# Reading a minibinder interface on an NlpC/P60 family protein

One arginine stands out on the target, an NlpC/P60 family protein from Enterobacterales. It sits on a helix and meets the starting minibinder in three ways at once: through a salt bridge, a hydrogen bond and side-chain packing.

Target sequence: MTTDEFTDRMVGVPWVNRACSFTACDCWGLVTLYYRHVVGAEIHHDSGYESDSDFMTCYQNEVDFWKREEHPVSGGIFVAYDGSVPVHVGVVLGGMVLHSRGDNGHVRLDRLLTIQRIYSKVEFMTYAGN

Starting binder sequence: MTVEDKIDEVLREATGETAESVFKRLLFSLADDLPEIFALPDAELDALLKAAREEVERRMRAQ

A model of the two together, with the target as the first chain:
């Protein structure tokens, strides 16, 4: 799929914790789907993904497979923080981000600058795994 | 529409949510409908968001 085709299909899809499908996904699920269907790569996720209870546990299991970047990179990810706590992730697409946000939410396409104003801190990463 | 209109909107749907959760829903709703506020200078945006957070918290405490 192209980035535009994936975005058009995914915007509005409901957020469901631990879901990873074209009909429902959480924030890590959306990143997984993007890499699988747009990049053609399977990103690392351990066998406990479906059993994990919260975002922090998923973050800790996955973060070592990603390389920090000083600047946003299209096709990379952002990690959003509340204070010092990582709470959210999504795909960077130029000046926009594609992300599945909880709180009875859905997949959104937002301006990166808006995300940087909503959260305490935003970091950028590119996939460094196999 | 106004920031107060959006506050009214998110509070009508607040069932079992924390004030922090409601406030984040408010911010994303503002990004959809009033995106120009995020182009304000930092001090003005911070003051607006602080006032909005306080109002959400006040209304949630009131019921």
């Amino acid at each position: 799929m192209t980035t535009d085709e994936f975005t058009d299909r995914m915007v509005g899809v409901p957020w469901v914790n631990r879901a990873c499908s074209f009909t429902a996904c959480d924030c890590w699920g959306l990143v997984t789907l993007y890499y699988r269907h747009v990049v053609g790569a399977e990103i690392h996720h351990d066998s406990g993904y479906e059993s994990d209870s919260d975002f922090m546990t998923c973050y800790q299991n996955e973060v070592d497979f990603w390389k920090r970047e000083e600047h946003p990179v299209s096709g990379g990810i952002f990690v959003a923080y509340d204070g010092s706590v990582p709470v959210h992730v999504g795909v960077v697409l130029g000046g926009m981000v594609l992300h599945s946000r909880g709180d009875n939410g859905h997949v959104r396409l937002d301006r990166l600058l808006t995300i940087q104003r909503i959260y305490s801190k935003v970091e950028f990463m590119t996939y460094a795994g196999n | 529409m106004t920031v107060e209109d959006k506050i009214d909107e998110v509070l009508r749907e607040a069932t079992g949510e924390t004030a922090e959760s409601v406030f984040k829903r408010l911010l994303f709703s503002l990004a959809d409908d009033l995106p120009e506020i995020f182009a304000l200078p930092d001090a003005e945006l911070d003051a607006l968001l602080k006032a909005a957070r306080e109002e959400v918290e006040r209304r949630m405490r009131a019921q």

All structures and binding effects described here are predicted by computation, and none is measured in a laboratory.

That arginine is the target's Arg117. It pairs with the binder's Asp42, hydrogen-bonds to the backbone of Leu40 and lies against Leu45, while the binder's Phe38 rests on nearby target Thr114. Along binder helix 2, Phe28 nestles among target His99, Arg101, Arg108, Ile115, Ile118 and Tyr119.

The binder has 63 residues, so every higher number belongs to the target. Each design makes replacements in the best binder so far, called the reference, and is compared with it.

## Helix 2 and the contacts around Arg117

The first design combines Asp32→Tyr, Phe38→His and Leu45→Asp, and is predicted to bind worse. In the reference, Asp32 forms a salt bridge with target Arg108, close to the like charge of Asp110, while Phe38 and Leu45 supply nonpolar packing. The variant cannot be placed reliably, so its contacts are unknown. Losing either the bridge or the packing could be responsible, and the starting design remains the reference.

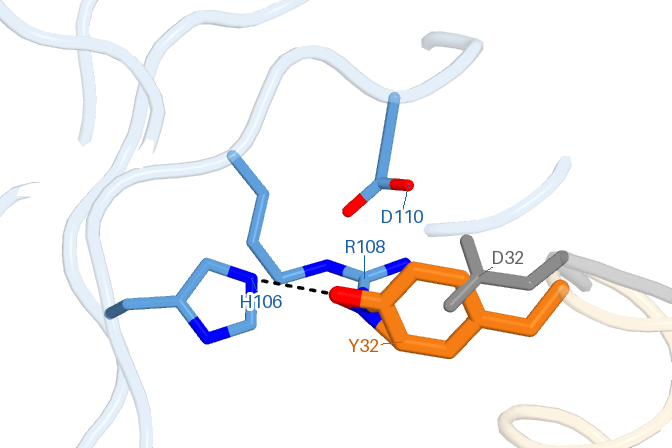
Asp32→Tyr beside target His106, Arg108 and Asp110, with the old side chain gray, the new one orange and target residues blue. The close-ups each come from a single predicted structure, whose polar contacts are dashed; the text follows the consensus of the predictions, so the two can differ.

Lys24→Met, on helix 2, is predicted to improve binding greatly. Lysine forms a salt bridge with target Asp82 and leans on Tyr119, whereas methionine keeps only the tyrosine contact. A charged group must shed water to enter an interface, and a salt bridge does not always repay that cost. Methionine plausibly offers similar reach without the penalty. Met24 is carried forward.

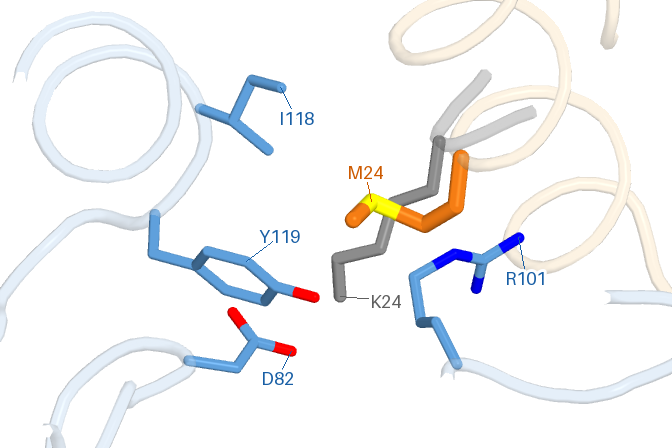
Lys24→Met with target Asp82, Arg101, Ile118 and Tyr119.

With Val22→Thr and Leu49→Lys, the design is predicted to bind better. Position 22 on helix 2 has no lasting target contact either way. On helix 4, Leu49 has none either, but lysine hydrogen-bonds to the backbone of target Arg117 and Ile118. An amino group on a long chain suits backbone carbonyls, making this the likelier contributor, although binder Phe28 also regains its starting contact with Tyr119. Both replacements enter the reference.

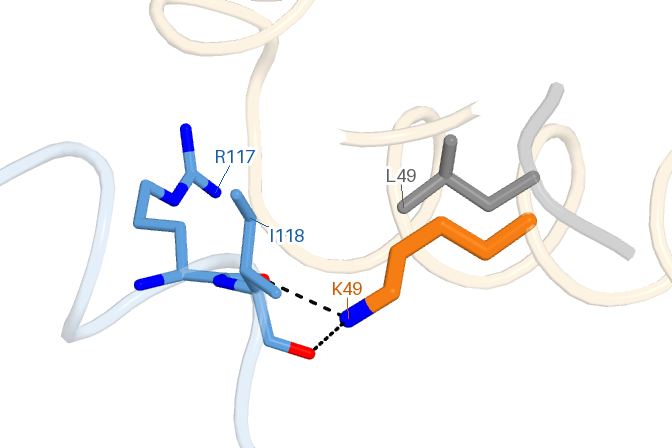
Leu49→Lys beside target Arg117 and Ile118.

## The rim and outer surfaces

Ser21→Asp together with Arg59→Gln leaves predicted binding about the same. Ser21, on helix 2, touches and hydrogen-bonds to target Asp103, while aspartate puts a like charge there. Position 59 on helix 4 stays out of contact. The apparent repulsion has little net effect, perhaps because water screens it. Neither replacement is kept.

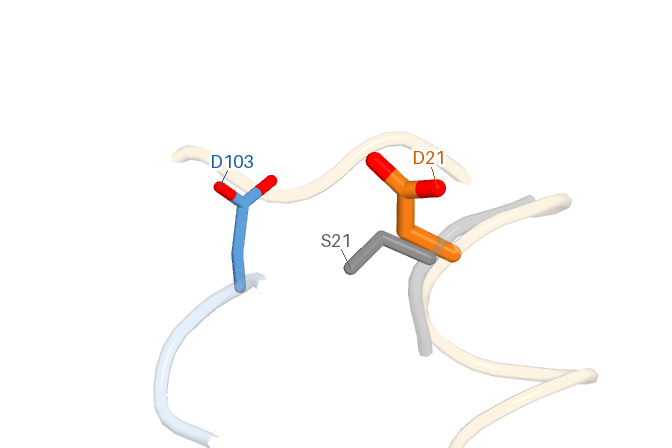
Ser21→Asp next to target Asp103.

Pairing Thr22→Val with Ile37→Val makes no appreciable difference to predicted binding, and the reference stands. Neither position steadily engages the target, though the hydrogen bond from binder Ser21 to Asp103 disappears. That Thr22 can be reverted here supports Lys49 as the source of the earlier gain.

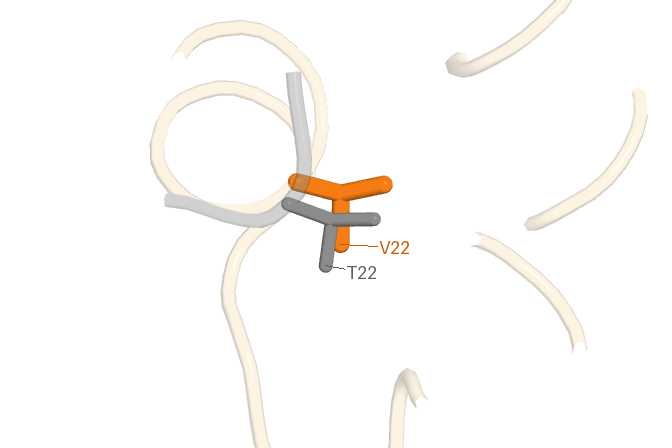
Thr22→Val, with no target residue near enough to draw.

Arg53→Lys is predicted to bind about as well as the reference and is not adopted. This helix 4 position keeps its positive charge and has no steady partner on the target. Ser21 again loses its hydrogen bond to target Asp103, suggesting that the bond contributes little.

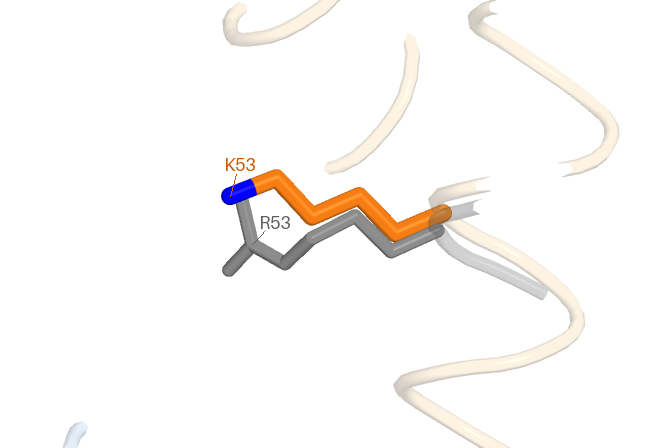
Arg53→Lys, with no target residue within drawing distance.

Arg59→Gln on its own leaves predicted binding essentially unchanged. Neither side chain holds a contact with the target, which fits the indifference to losing this charge. The reference keeps Arg59.

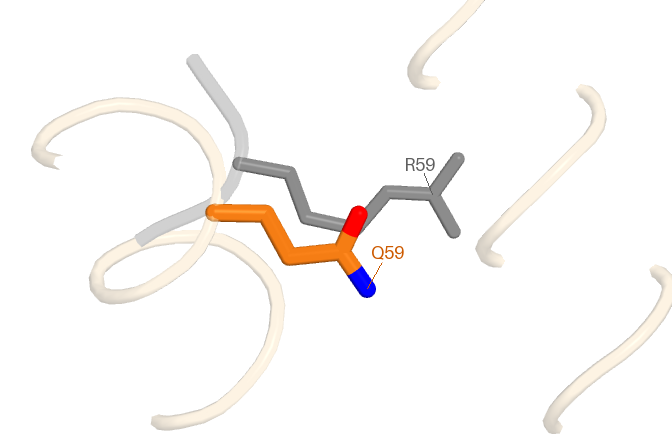
Arg59→Gln, with no target residue close enough to appear.

## Helices 2 and 3 along the target helix

The combination of Met24→Lys and Phe38→Gln is predicted to impair binding severely. Lysine restores the salt bridge to target Asp82 and lies against Arg101, Ile118 and Tyr119. On helix 3, glutamine keeps the Thr114 contact and the backbone hydrogen bond to Arg117, and adds a hydrogen bond to Thr114, but loses phenylalanine's packing against Ile118. Extra polar bonds seem a poor trade for nonpolar side chains here, although the lysine alone might explain the loss. Both replacements are dropped.

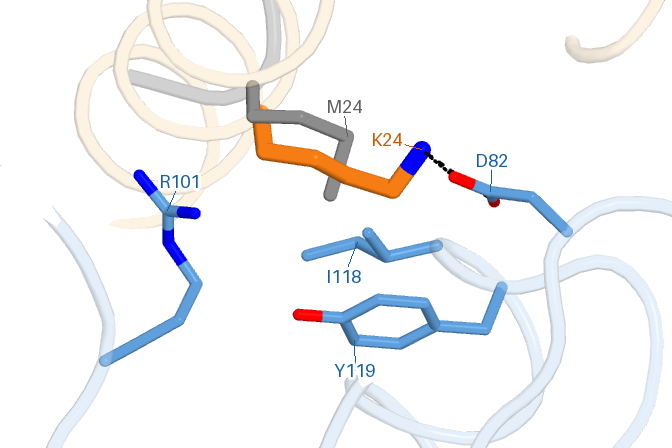
Met24→Lys among target Asp82, Arg101, Ile118 and Tyr119.

A design carrying Leu11→Val, Ile37→Val and Ala39→Gly is predicted to bind better. Position 11 on helix 1 and position 37 on helix 3 make no steady target contact, and position 39 only grazes Arg117 before and after. The contacts do not explain the gain. All three replacements pass into the reference.

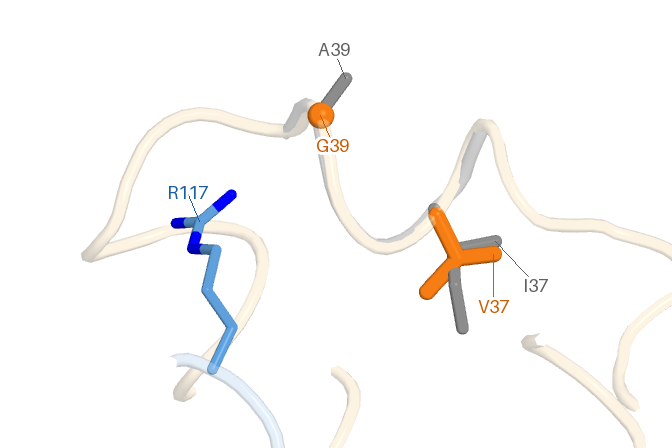
Ala39→Gly and Ile37→Val, shown with target Arg117.

Together, Phe28→Gln, Ala31→Thr and Leu45→Gln are predicted to impair binding greatly. In the reference, Phe28 touches its original neighbours plus target Asp110, Ala31 brushes Arg108 and Thr114, and Leu45 lies along Arg117. No dependable pose emerges for the variant. Making two nonpolar packing residues polar is a plausible cause, but the effects cannot be separated. The reference is retained.

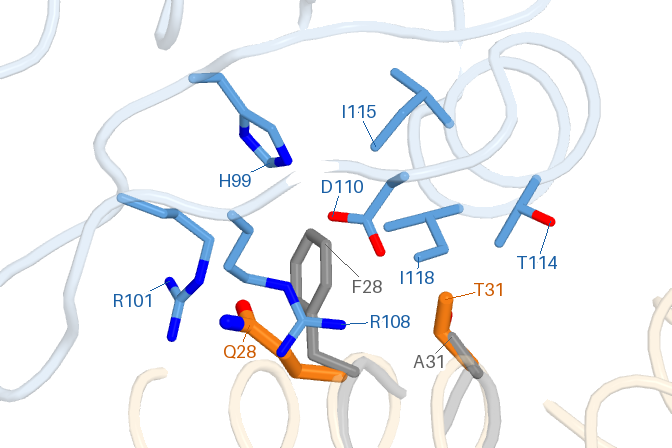
Phe28→Gln and Ala31→Thr laid onto the reference pose, with target His99, Arg101, Arg108, Asp110, Thr114, Ile115 and Ile118.

## Helix 4 and the loop before it

Leu45→Ala alone is predicted to impair binding, so leucine stays. Leucine packs against target Arg117, which the short alanine scarcely reaches. Arginine has a hydrocarbon stem and a flat face as well as a charge, and this comparison suggests that covering such surface is worthwhile.

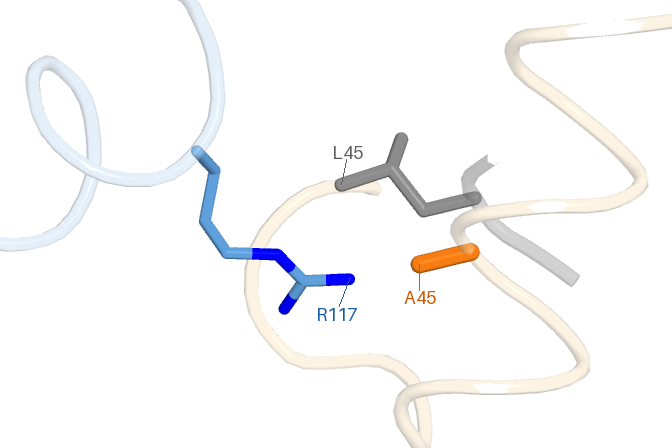
Leu45→Ala beside target Arg117.

With Leu40→Gln, Pro41→Glu and Lys49→Asp, the design is predicted to bind far worse and is set aside. In the loop, position 40 loses its backbone hydrogen bond to target Arg117, while position 41 remains a glancing contact. Asp49 loses lysine's bonds to the backbone of Arg117 and Ile118, as expected of a short carboxylate that cannot donate hydrogen bonds. Either loss could matter.

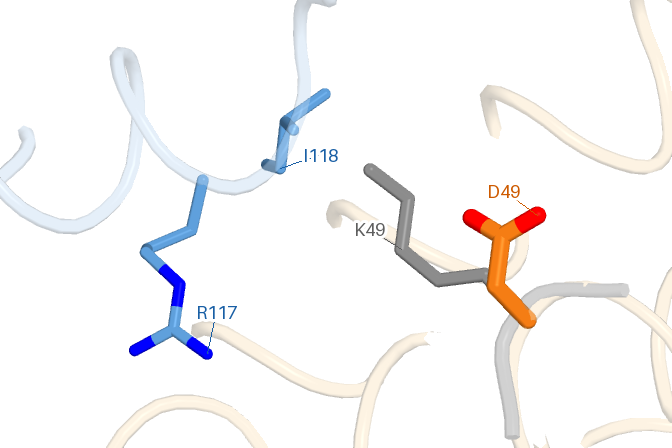
Lys49→Asp with target Arg117 and Ile118.

## Packing around Ile118 and Tyr119

Met24→Gln, Leu27→Val and Phe28→Trp, all on helix 2, are predicted to impair binding sharply. Gln24 gives up methionine's contact with target Tyr119, Val27 still meets Ile118, and Trp28 keeps all of phenylalanine's partners except Asp110. Binder Glu20 also no longer sits near the like charge of Asp82. Lost packing at 24 or a poorer fit at 27 or 28 may be responsible, since touching the same residues does not guarantee the same fit. None is kept.

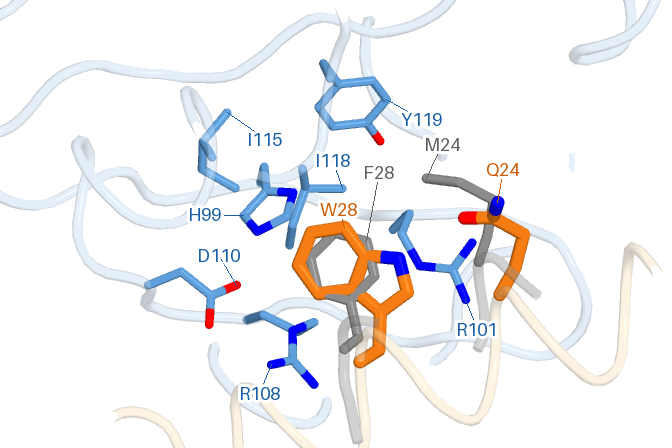
Phe28→Trp and Met24→Gln with target His99, Arg101, Arg108, Asp110, Ile115, Ile118 and Tyr119.

Combining Met24→Lys, Gly39→Ala and Lys49→Tyr gives a design predicted to bind much worse. Lys24 bridges to target Asp82 and packs against Ile118 instead of Tyr119, and position 39 loses its faint touch on Arg117. Tyr49 hydrogen-bonds to Thr114 and rests on Thr114 and Arg117, but forfeits the bonds to the target backbone. The result fits the earlier preference for methionine at 24, with a possible further cost at 49. The reference holds.

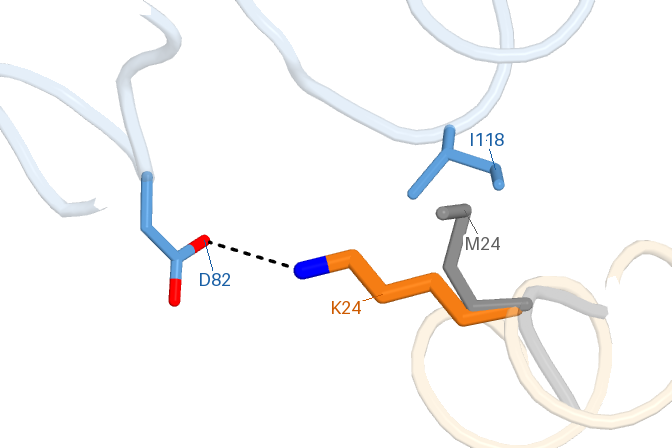
Met24→Lys near target Asp82 and Ile118, with the old binder laid onto the new pose.

Phe38→Trp with Leu45→Trp is predicted to impair binding greatly. Trp38 keeps phenylalanine's contacts and adds packing against target Arg117. Trp45 still lies on Arg117 and now hydrogen-bonds to its backbone, while binder Met24 gains Ile118. These added contacts do not account for the loss, though two bulky rings may crowd one another. Neither is carried forward.

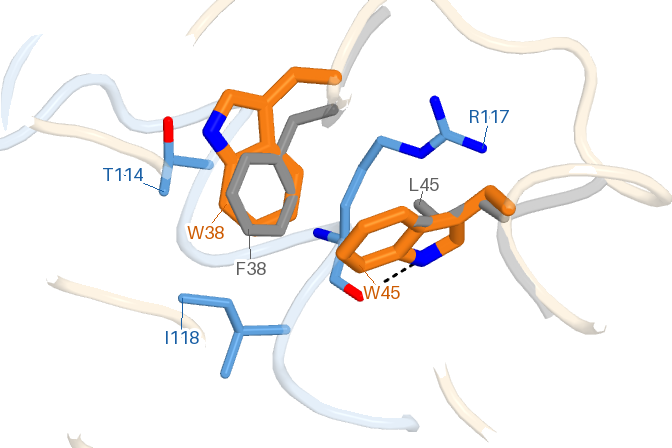
Phe38→Trp and Leu45→Trp around target Thr114, Arg117 and Ile118.

## The faces toward Arg101, Arg108 and Arg117

A design with Arg25→Asp, Phe28→Asp and Phe38→Met is predicted to bind far worse and is discarded. In the reference, Arg25 skims target Arg101, Phe28 fills its pocket, and Phe38 covers Thr114 and Ile118. The variant's placement is uncertain. Despite the nearby arginines, aspartate at 28 would probably leave space unfilled and put a charge beside the target's isoleucines, though the other replacements may contribute.

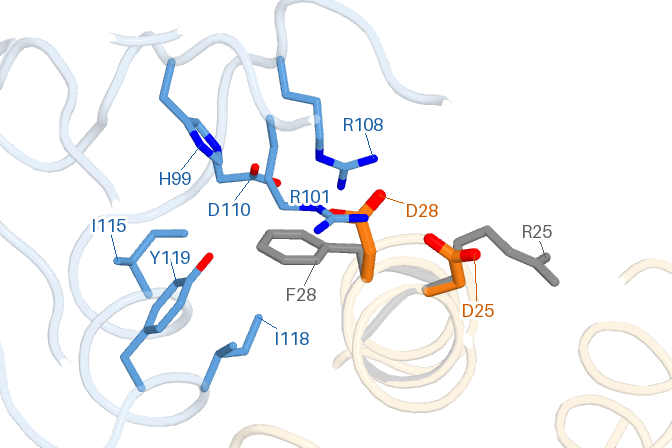
Phe28→Asp and Arg25→Asp laid onto the reference pose, with target His99, Arg101, Arg108, Asp110, Ile115, Ile118 and Tyr119.

Gly39→Ala by itself leaves predicted binding about level, and glycine stays. Both residues only brush target Arg117. Glycine therefore seems unnecessary for the gain it shared with Val11 and Val37, and alanine is unlikely to explain the loss seen alongside Lys24 and Tyr49.

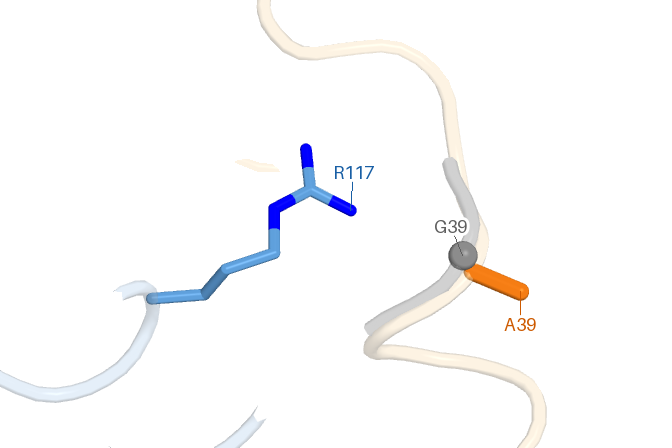
Gly39→Ala near target Arg117.

Phe28→Arg, Asp32→Glu and Leu40→Ala are together predicted to impair binding severely. The original residues provide the pocket packing, the salt bridge to target Arg108 and a backbone hydrogen bond to Arg117, respectively. Without a trustworthy pose, the new contacts cannot be read. Arginine at 28 could be repelled by target Arg101 and Arg108, but its effect is not isolated. The reference is unchanged.

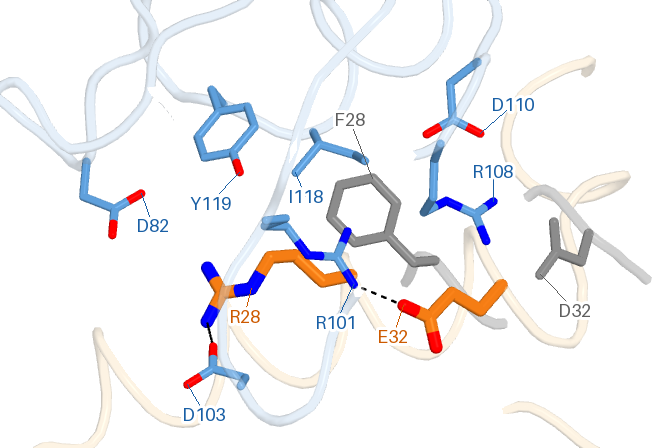
Phe28→Arg and Asp32→Glu with target Asp82, Arg101, Asp103, Arg108, Asp110, Ile118 and Tyr119.

## The whole interface

The best design overall carries Leu11→Val, Val22→Thr, Lys24→Met, Ile37→Val, Ala39→Gly and Leu49→Lys. It is predicted to bind far better than the start, and its interface is modelled with confidence.

Its sequence: MTVEDKIDEVVREATGETAESTFMRLLFSLADDLPEVFGLPDAELDALKKAAREEVERRMRAQ

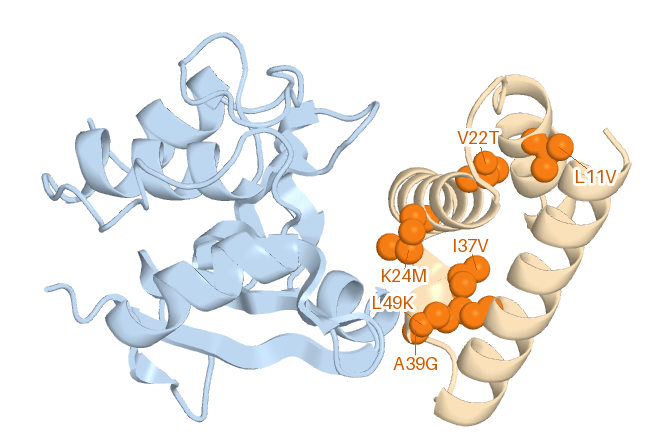
The whole final complex, with the target pale blue, the binder pale orange and side chains that differ from the start as orange spheres.

On binder helix 2, the predictions favor a nonpolar stripe: methionine at 24 against target Tyr119, leucine at 27 against Ile118, and phenylalanine at 28 in the pocket, flanked by Asp32 pairing with Arg108. Methionine has the clearest support. Every design that replaces Phe28 is predicted to bind far worse, but each also carries other replacements.

Around target Arg117, they favor moderately sized nonpolar side chains, Phe38 and Leu45, and a long hydrogen-bond donor, Lys49, reaching the target backbone. Of these, only Leu45 is tested alone. The backbone bond from binder Leu40 and the salt bridge from the untested Asp42 complete this patch, while binder positions 21, 22, 39, 53 and 59 appear tolerant of the replacements tried.

The predictions argue against lysine at 24, even with its salt bridge, and against shrinking Leu45. More tentatively, they disfavor polar or charged residues at 28, 38 and 45, aspartate or tyrosine at 49, and paired tryptophans beside Arg117.